The target was a restriction endonuclease type IV Mrr domain-containing protein from Saprospiraceae, possibly just one domain of it.

Target sequence: MMESVALPMSKDDDLIKKILDSFVSRGGYTEVKANIDGFETPSALSNKESEDRVVPDITALKRNGRWYIEVVRKDGEVERTVSKWKLLSMLGKARNGGLILMAPSGQYAFAERLTKKHDIHCKIVKM

Starting minibinder: SKEEEEEIRLAFQVVRILFDEEGRSAEPELRRLASVAKRMMKRGKSADQIFNRVSDLALEALRRQ

Co-folded model of the target and the binder:
Amino acid sequence: MMESVALPMSKDDDLIKKILDSFVSRGGYTEVKANIDGFETPSALSNKESEDRVVPDITALKRNGRWYIEVVRKDGEVERTVSKWKLLSMLGKARNGGLILMAPSGQYAFAERLTKKHDIHCKIVKM
Amino acid sequence: SKEEEEEIRLAFQVVRILFDEEGRSAEPELRRLASVAKRMMKRGKSADQIFNRVSDLALEALRRQ
Repeated sequence: MMESVALPMSKDDDLIKKILDSFVSRGGYTEVKANIDGFETPSALSNKESEDRVVPDITALKRNGRWYIEVVRKDGEVERTVSKWKLLSMLGKARNGGLILMAPSGQYAFAERLTKKHDIHCKIVKM
Repeated sequence: SKEEEEEIRLAFQVVRILFDEEGRSAEPELRRLASVAKRMMKRGKSADQIFNRVSDLALEALRRQ
């Protein structure tokens, strides 16, 4: 189950906007969708059995590859974070893209540890 | 175990999403992959190993079509 009260306009909106204005805008991405006001929301990924929904932070295309770009957050349950990253990593891989983790100050080591521990293929970028 | 069940469920979610995007039924492949997952569980493979193997096999199947 996602965070029990996951608002579309959470306080993470500033981080997503920063990524969109910098990394994404200068990175040659097209068909950009983002879970923030002013953008088309990325398609939710659902599990029929549990009605859980996973909404990526950002999706975009680059050279016909599908990229998932996620803000690293320590405030969620680790198991759910790992599951989300594994799902997005594999979906991106399937479409000639991948998962990019955008790590705010102080979050890089956390992301590196988790992705190494769970063998999650991704790129980790310091914000 | 519960951890193994969750990882198999996650891998099947990957398979369903990918096959749905292609307009293909995932059910025949899910049956084959369930057998693979079951064998891996009996051999003591970790949940992460099962997830990665099932997902990779699904990717192979999509590309062979």

Every structure and binding outcome here was computed, and nothing was measured.

## Candidate 1

With Q13L and V15A, the binder was predicted to hold the target far more firmly. Both sat in helix 1, where position 15 made no steady contact. Q13 had rested against target L87; leucine kept that contact and reached target N47. A greasier side chain plausibly suited L87, though the mutations weren't tested separately. This candidate became the parent, the design to beat.

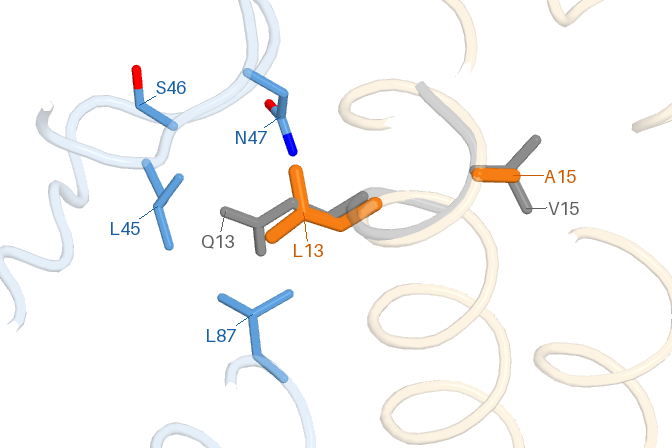
Q13L and V15A with target N47 and L87; in close-ups, old side chains are gray, new ones orange and target residues blue. In every panel, a dashed line is a polar contact in that particular model; a bond that most other predictions lack is treated as absent in the text.

## Candidate 2

For E21D, D48I and N52R, the predicted call was far worse. In the parent, E21 formed salt bridges with target R66 and R95, while in helix 3, D48 paired with target K86 and N52 hydrogen-bonded to target D119. Shortening one acid, removing another and enlarging the asparagine disturbed all these sites at once, and no reliable pose emerged.

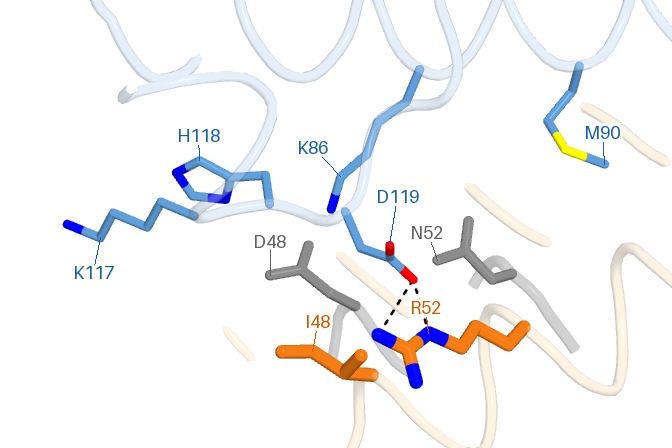
N52R and D48I with target K86, H118 and D119.

## Candidate 3

L13F, L59M and R63P made a binder that was likely far poorer than the parent. Yet F13 added contacts with target S46 and D52, and M59 still lay against target K93 and A94, which R63 had only grazed. So the contacts didn't explain the drop. Proline may have disrupted the end of helix 3.

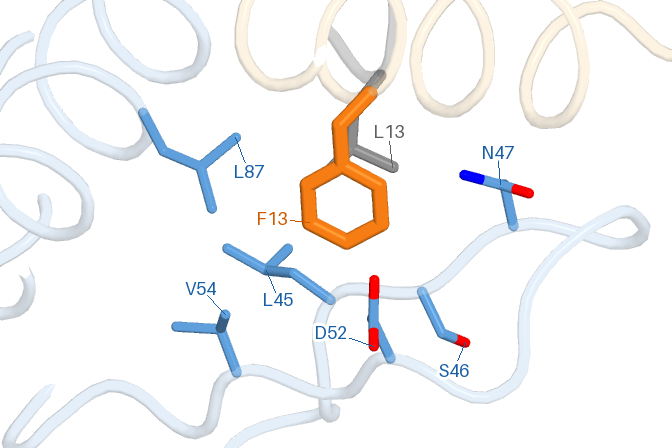
L13F with target S46, N47, D52 and L87.

## Candidate 4

The I8V, V54L and S55A mutant was expected to bind more avidly than the parent. Binder positions 8 and 54 made no steady target contact, and position 55 touched target M90 before and after. Alanine favors helices and may have suited that nonpolar neighbor better than serine, though the other mutations could have helped internal packing. All three were carried forward.

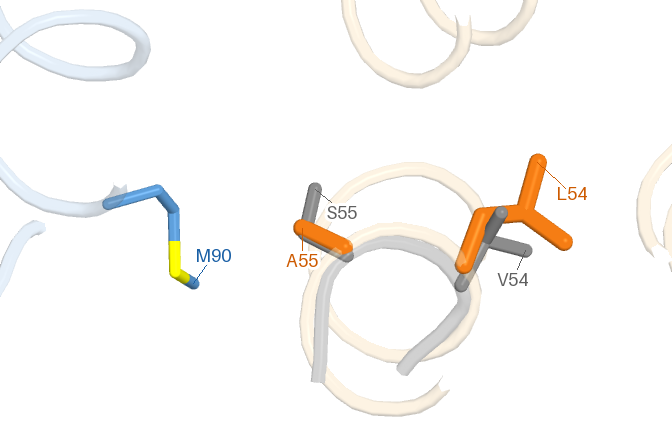
S55A and V54L with target M90.

## Candidate 5

Once E21Q and N52K were in the sequence, predicted affinity was much lower. Q21 hydrogen-bonded to target R95 but lost the salt bridges to it and to R66. K52 traded a hydrogen bond with target D119 for a salt bridge. My inference is that this new pair couldn't make up for removing an acid between arginines, although the lysine itself may have fitted poorly.

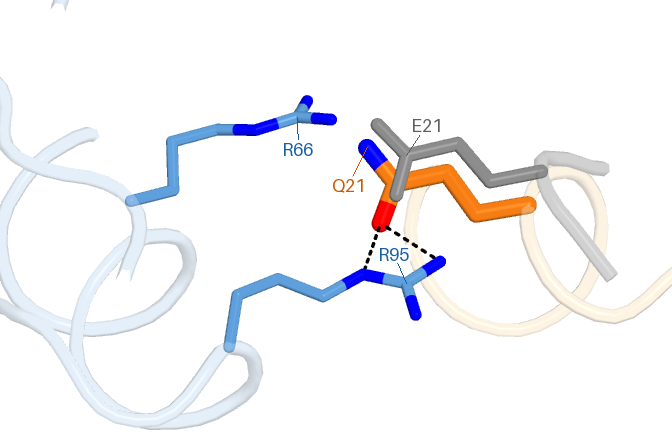
E21Q with target R66 and R95.

## Candidate 6

L10Y, L18I and A55L marked a large predicted regression from the parent. L10 had packed against target S83 and K86, L18 against target L91 and A94, and A55 against target M90. The model couldn't place this candidate with confidence. Extra bulk at 10 and 55, or different branching at 18, may have spoiled a close fit.

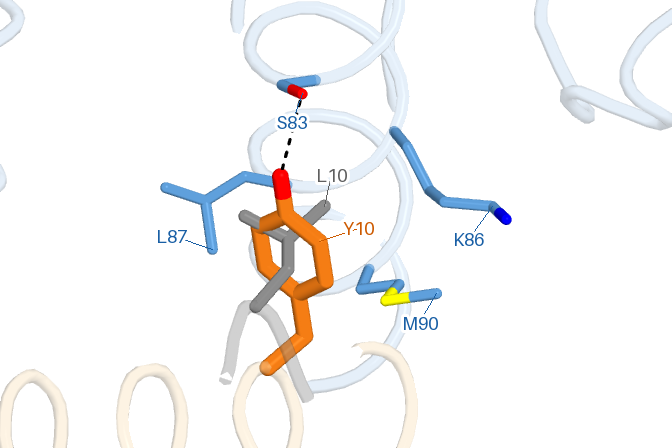
L10Y with target S83, K86, L87 and M90.

## Candidate 7

With E7Y, E22S and D48S, the modelled binder held the target less firmly. E7 and D48 lost their salt bridges to target K86, though Y7 packed against it and S48 hydrogen-bonded to it. S22 let go of target R95, and binder E21 lost its link to target R66. Neutral contacts apparently couldn't replace so much charge pairing.

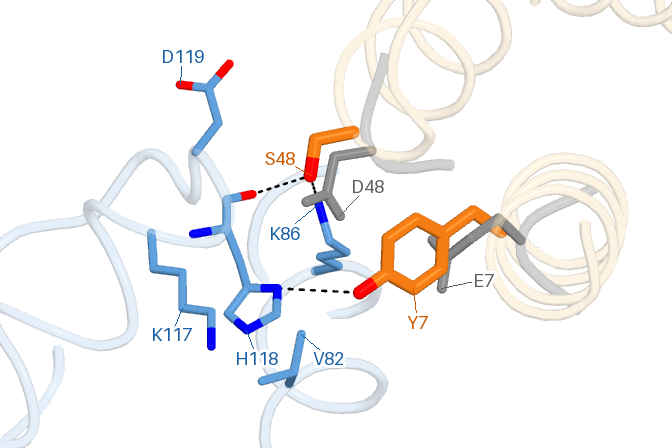
D48S and E7Y with target K86 and H118.

## Candidate 8

The computed call on L10V, L18K, F51M and R63L was far worse, with no dependable pose. Valine shortened the side chain facing target S83 and K86, and methionine replaced the ring lying on target K86 and M90. R63 had been marginal. Lysine at 18 was a plausible culprit, bringing positive charge to target L91 and A94, close to R95.

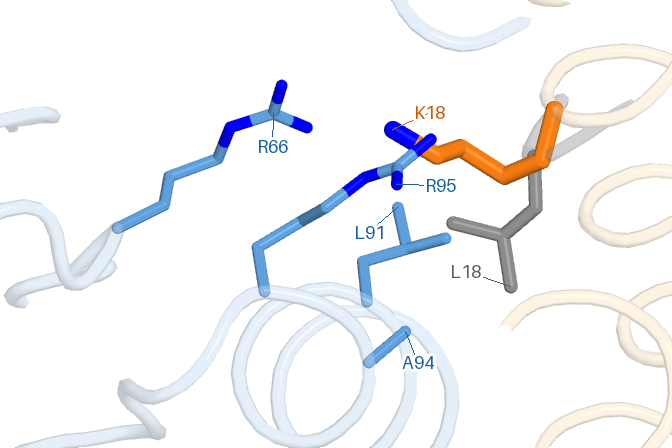
L18K laid onto the parent's pose, with target L91, A94 and R95.

## Candidate 9

L13H, V14I, I17M and F51Q in the binder likely made it far poorer than the parent. The original side chains had covered the target's hydrophobic patch: L13 on L87, V14 and F51 on M90, and I17 on L45 and L91. Making two more polar and reshaping the others probably spoiled that cover, but the pose was too uncertain to tell.

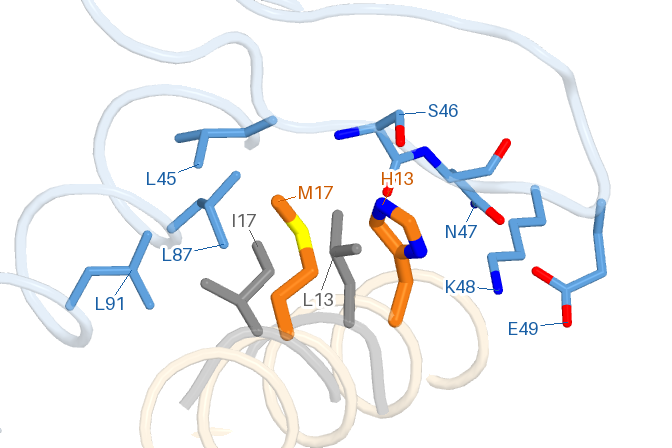
I17M and L13H laid onto the parent's pose, with target L45, N47, L87 and L91.

## Candidate 10

The E21K and D56E mutant was expected to bind far less avidly, and it found no convincing pose. D56E lengthened the acid paired with target K93 but kept its charge. E21K reversed the charge facing target R66 and R95, so repulsion there seemed the likelier cause.

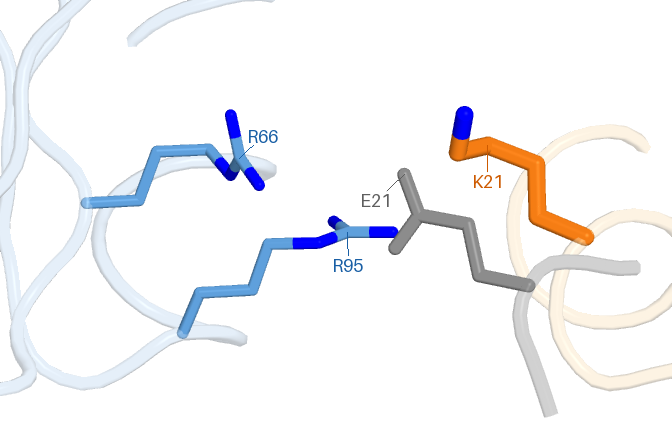
E21K with target R66 and R95.

## Candidate 11

Once D48Y and L59H were in, computed affinity fell sharply. The pose shifted: Y48 left the aspartate's partners, target K86 and H118, for target K93 and H121. H59 swapped packing on target K93 and A94 for a hydrogen bond to the A94 backbone. Binder E3 picked up K86 and H118, but the rearrangement apparently didn't repay the losses.

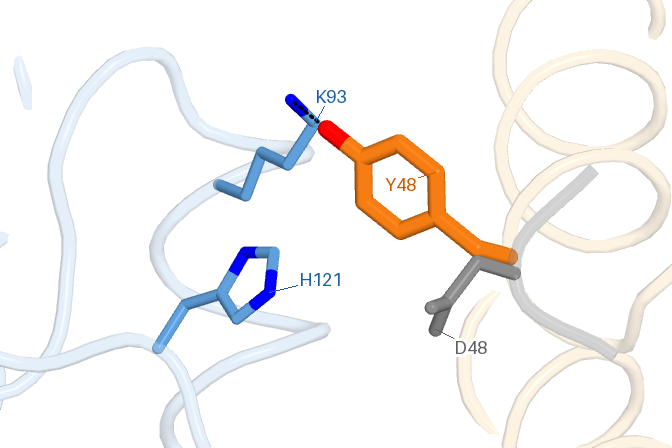
D48Y with target K93 and H121, the old binder laid onto the new pose.

## Candidate 12

L13I, E21R, D48E and A55E brought a steep predicted regression, with no trustworthy pose. Isoleucine reshaped the contact with target L87, and E48 lengthened the acid at target K86. More drastically, R21 set a positive charge against target R66 and R95, and E55 put an acid against nonpolar target M90. Either could have been costly.

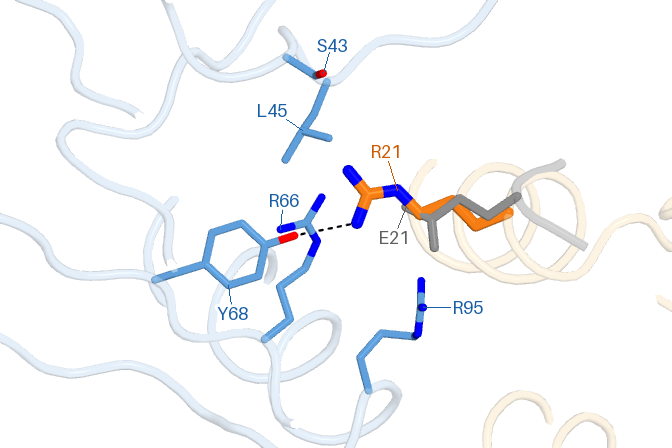
E21R with target R66 and R95.

## Candidate 13

With R16H and D48E, the binder's predicted hold was far weaker. Position 16, in helix 1, had no steady contact either way. E48 kept the hydrogen bond and packing with target H118 but lost the salt bridge to target K86. That suggested the aspartate's length mattered as well as its charge, although R16H could have contributed.

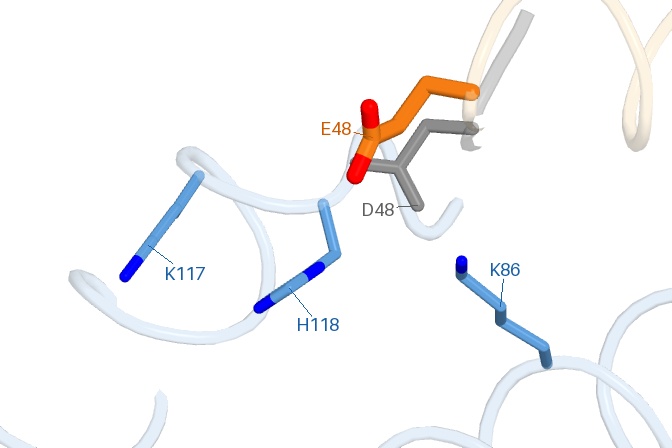
D48E with target K86, K117 and H118.

## Candidate 14

V14A, F51M and D56Y drew a predicted call of far worse. V14 and F51 had both leaned on target M90, and D56 had paired with target K93. Trimming the valine, losing the ring and removing the charge probably weakened both sites, though the model offered no firm pose to check.

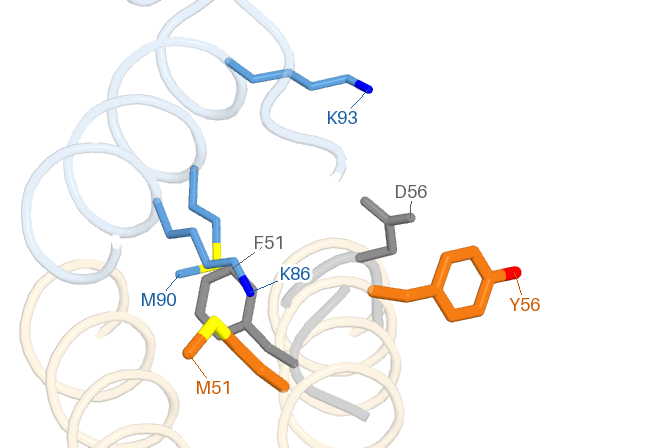
F51M and D56Y with target K86, M90 and K93.

## Candidate 15

E7Q, K45A and L62V left the binder likely on par with the parent, which was retained. Q7 replaced a salt bridge to target K86 with a hydrogen bond. The binder's loop residue K45 had no steady contact, and L62 had only brushed target R95. The charge at 7 thus looked dispensable, perhaps because binder D48 was still there to serve K86.

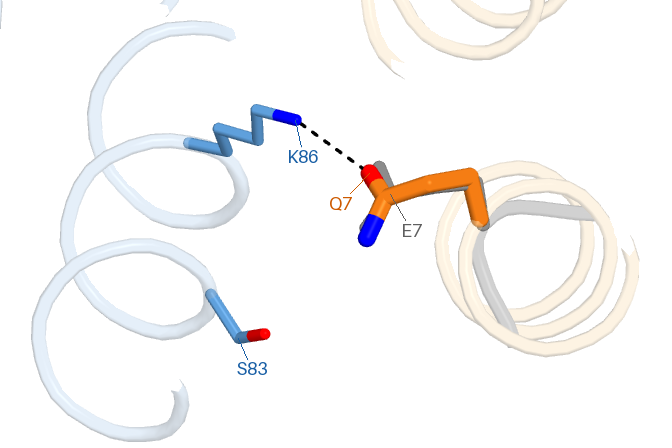
E7Q with target S83 and K86.

## Candidate 16

The L13W, E22D, K38E and L59I mutant was expected to bind more avidly than the parent. W13 kept the leucine's contacts with target S46, N47 and L87, spread onto target L45 and D52, and hydrogen-bonded to the S46 backbone. Binder R16 also gained a salt bridge to target E49.

D22 still paired with target R95, I59 still met target K93 and A94, and position 38, in helix 2, stayed out of contact. Tryptophan's broad ring and hydrogen-bond donor offered a plausible, if unisolated, explanation. All four mutations were carried forward.

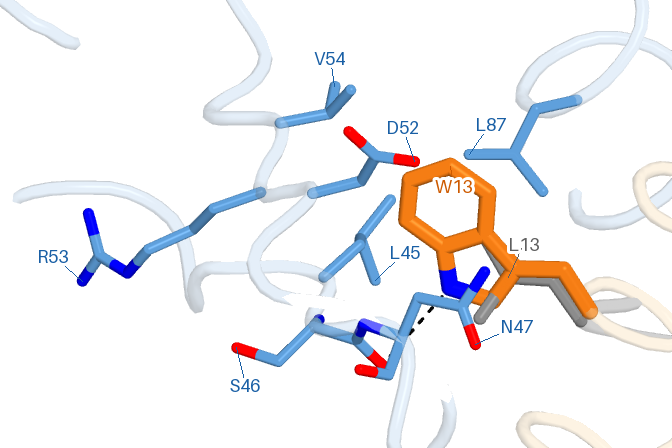
L13W with target L45, S46, N47, D52 and L87.

## Candidate 17

Once E7Q, D22Q, F51A and A55G were present, predicted affinity was much lower. Q7 again hydrogen-bonded to target K86, a swap tolerated earlier. Q22 lost the salt bridge to target R95, while A51 and G55 scarcely reached target M90. Uncovering that methionine probably hurt, and glycine may also have loosened helix 3.

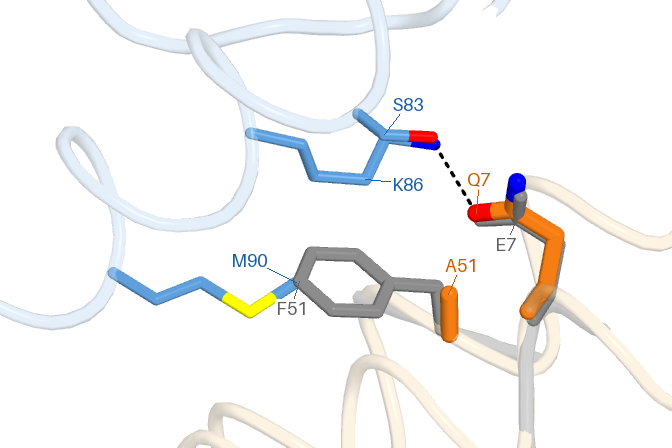
F51A and E7Q with target S83, K86 and M90.

## Candidate 18

W13H, D22Q, D48V and F51E amounted to a large predicted regression, and the pose was unresolved. Histidine offered a smaller ring to the target loop around S46, the acids serving target R95 and K86 were gone, and glutamate replaced the ring on target M90. The blame couldn't be assigned to any single mutation.

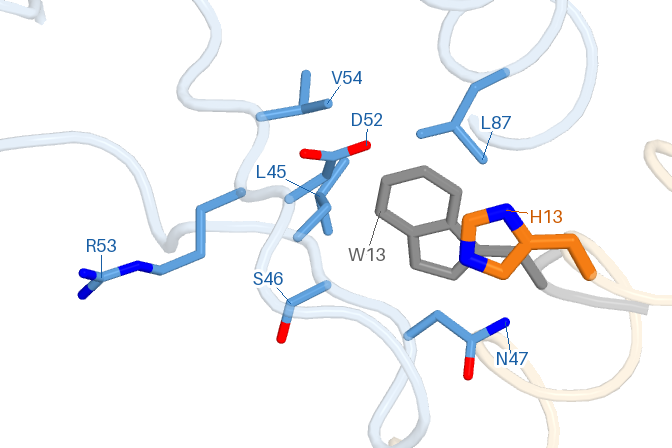
W13H with target L45, S46, N47, D52 and L87.

## What the predictions favored

The best design was candidate 16: SKEEEEEVRLAFWVARILFDEDGRSAEPELRRLASVAERMMKRGKSADQIFNRLADLAIEALRRQ

It carried I8V, Q13W, V15A, E22D, K38E, V54L, S55A and L59I. Its interface was modelled with confidence, and its predicted binding was far better than the start's.

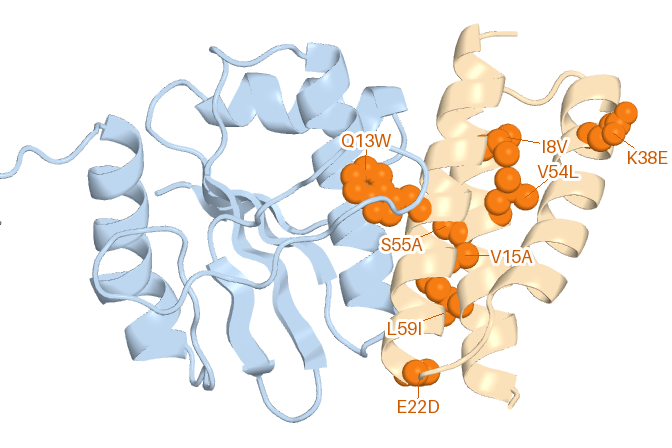
The final complex, with the target pale blue, the binder pale orange and side chains that differ from the start as orange spheres.

Mutations always came in groups, so these preferences were inferred. The predictions favored a hydrophobic center on binder helices 1 and 3, covering target L87, M90, L91 and A94. That meant L10, V14, I17, L18, an aromatic F51, a small alanine at 55, and leucine or isoleucine at 59. Tryptophan at 13 extended this surface onto the target loop around S46.

Around that center, they favored acids facing the target's basic residues: glutamate at 21 for R66 and R95, either acid at 22 for R95, aspartate at 48 for K86 and H118, and aspartate at 56 for K93. Binder N52 supplied hydrogen bonds to target D119, while position 7 tolerated glutamine.

The predictions argued against positive charge at 18 or 21, replacing D48 even with glutamate, shrinking F51 or making it polar, crowding position 55, and putting proline in helix 3.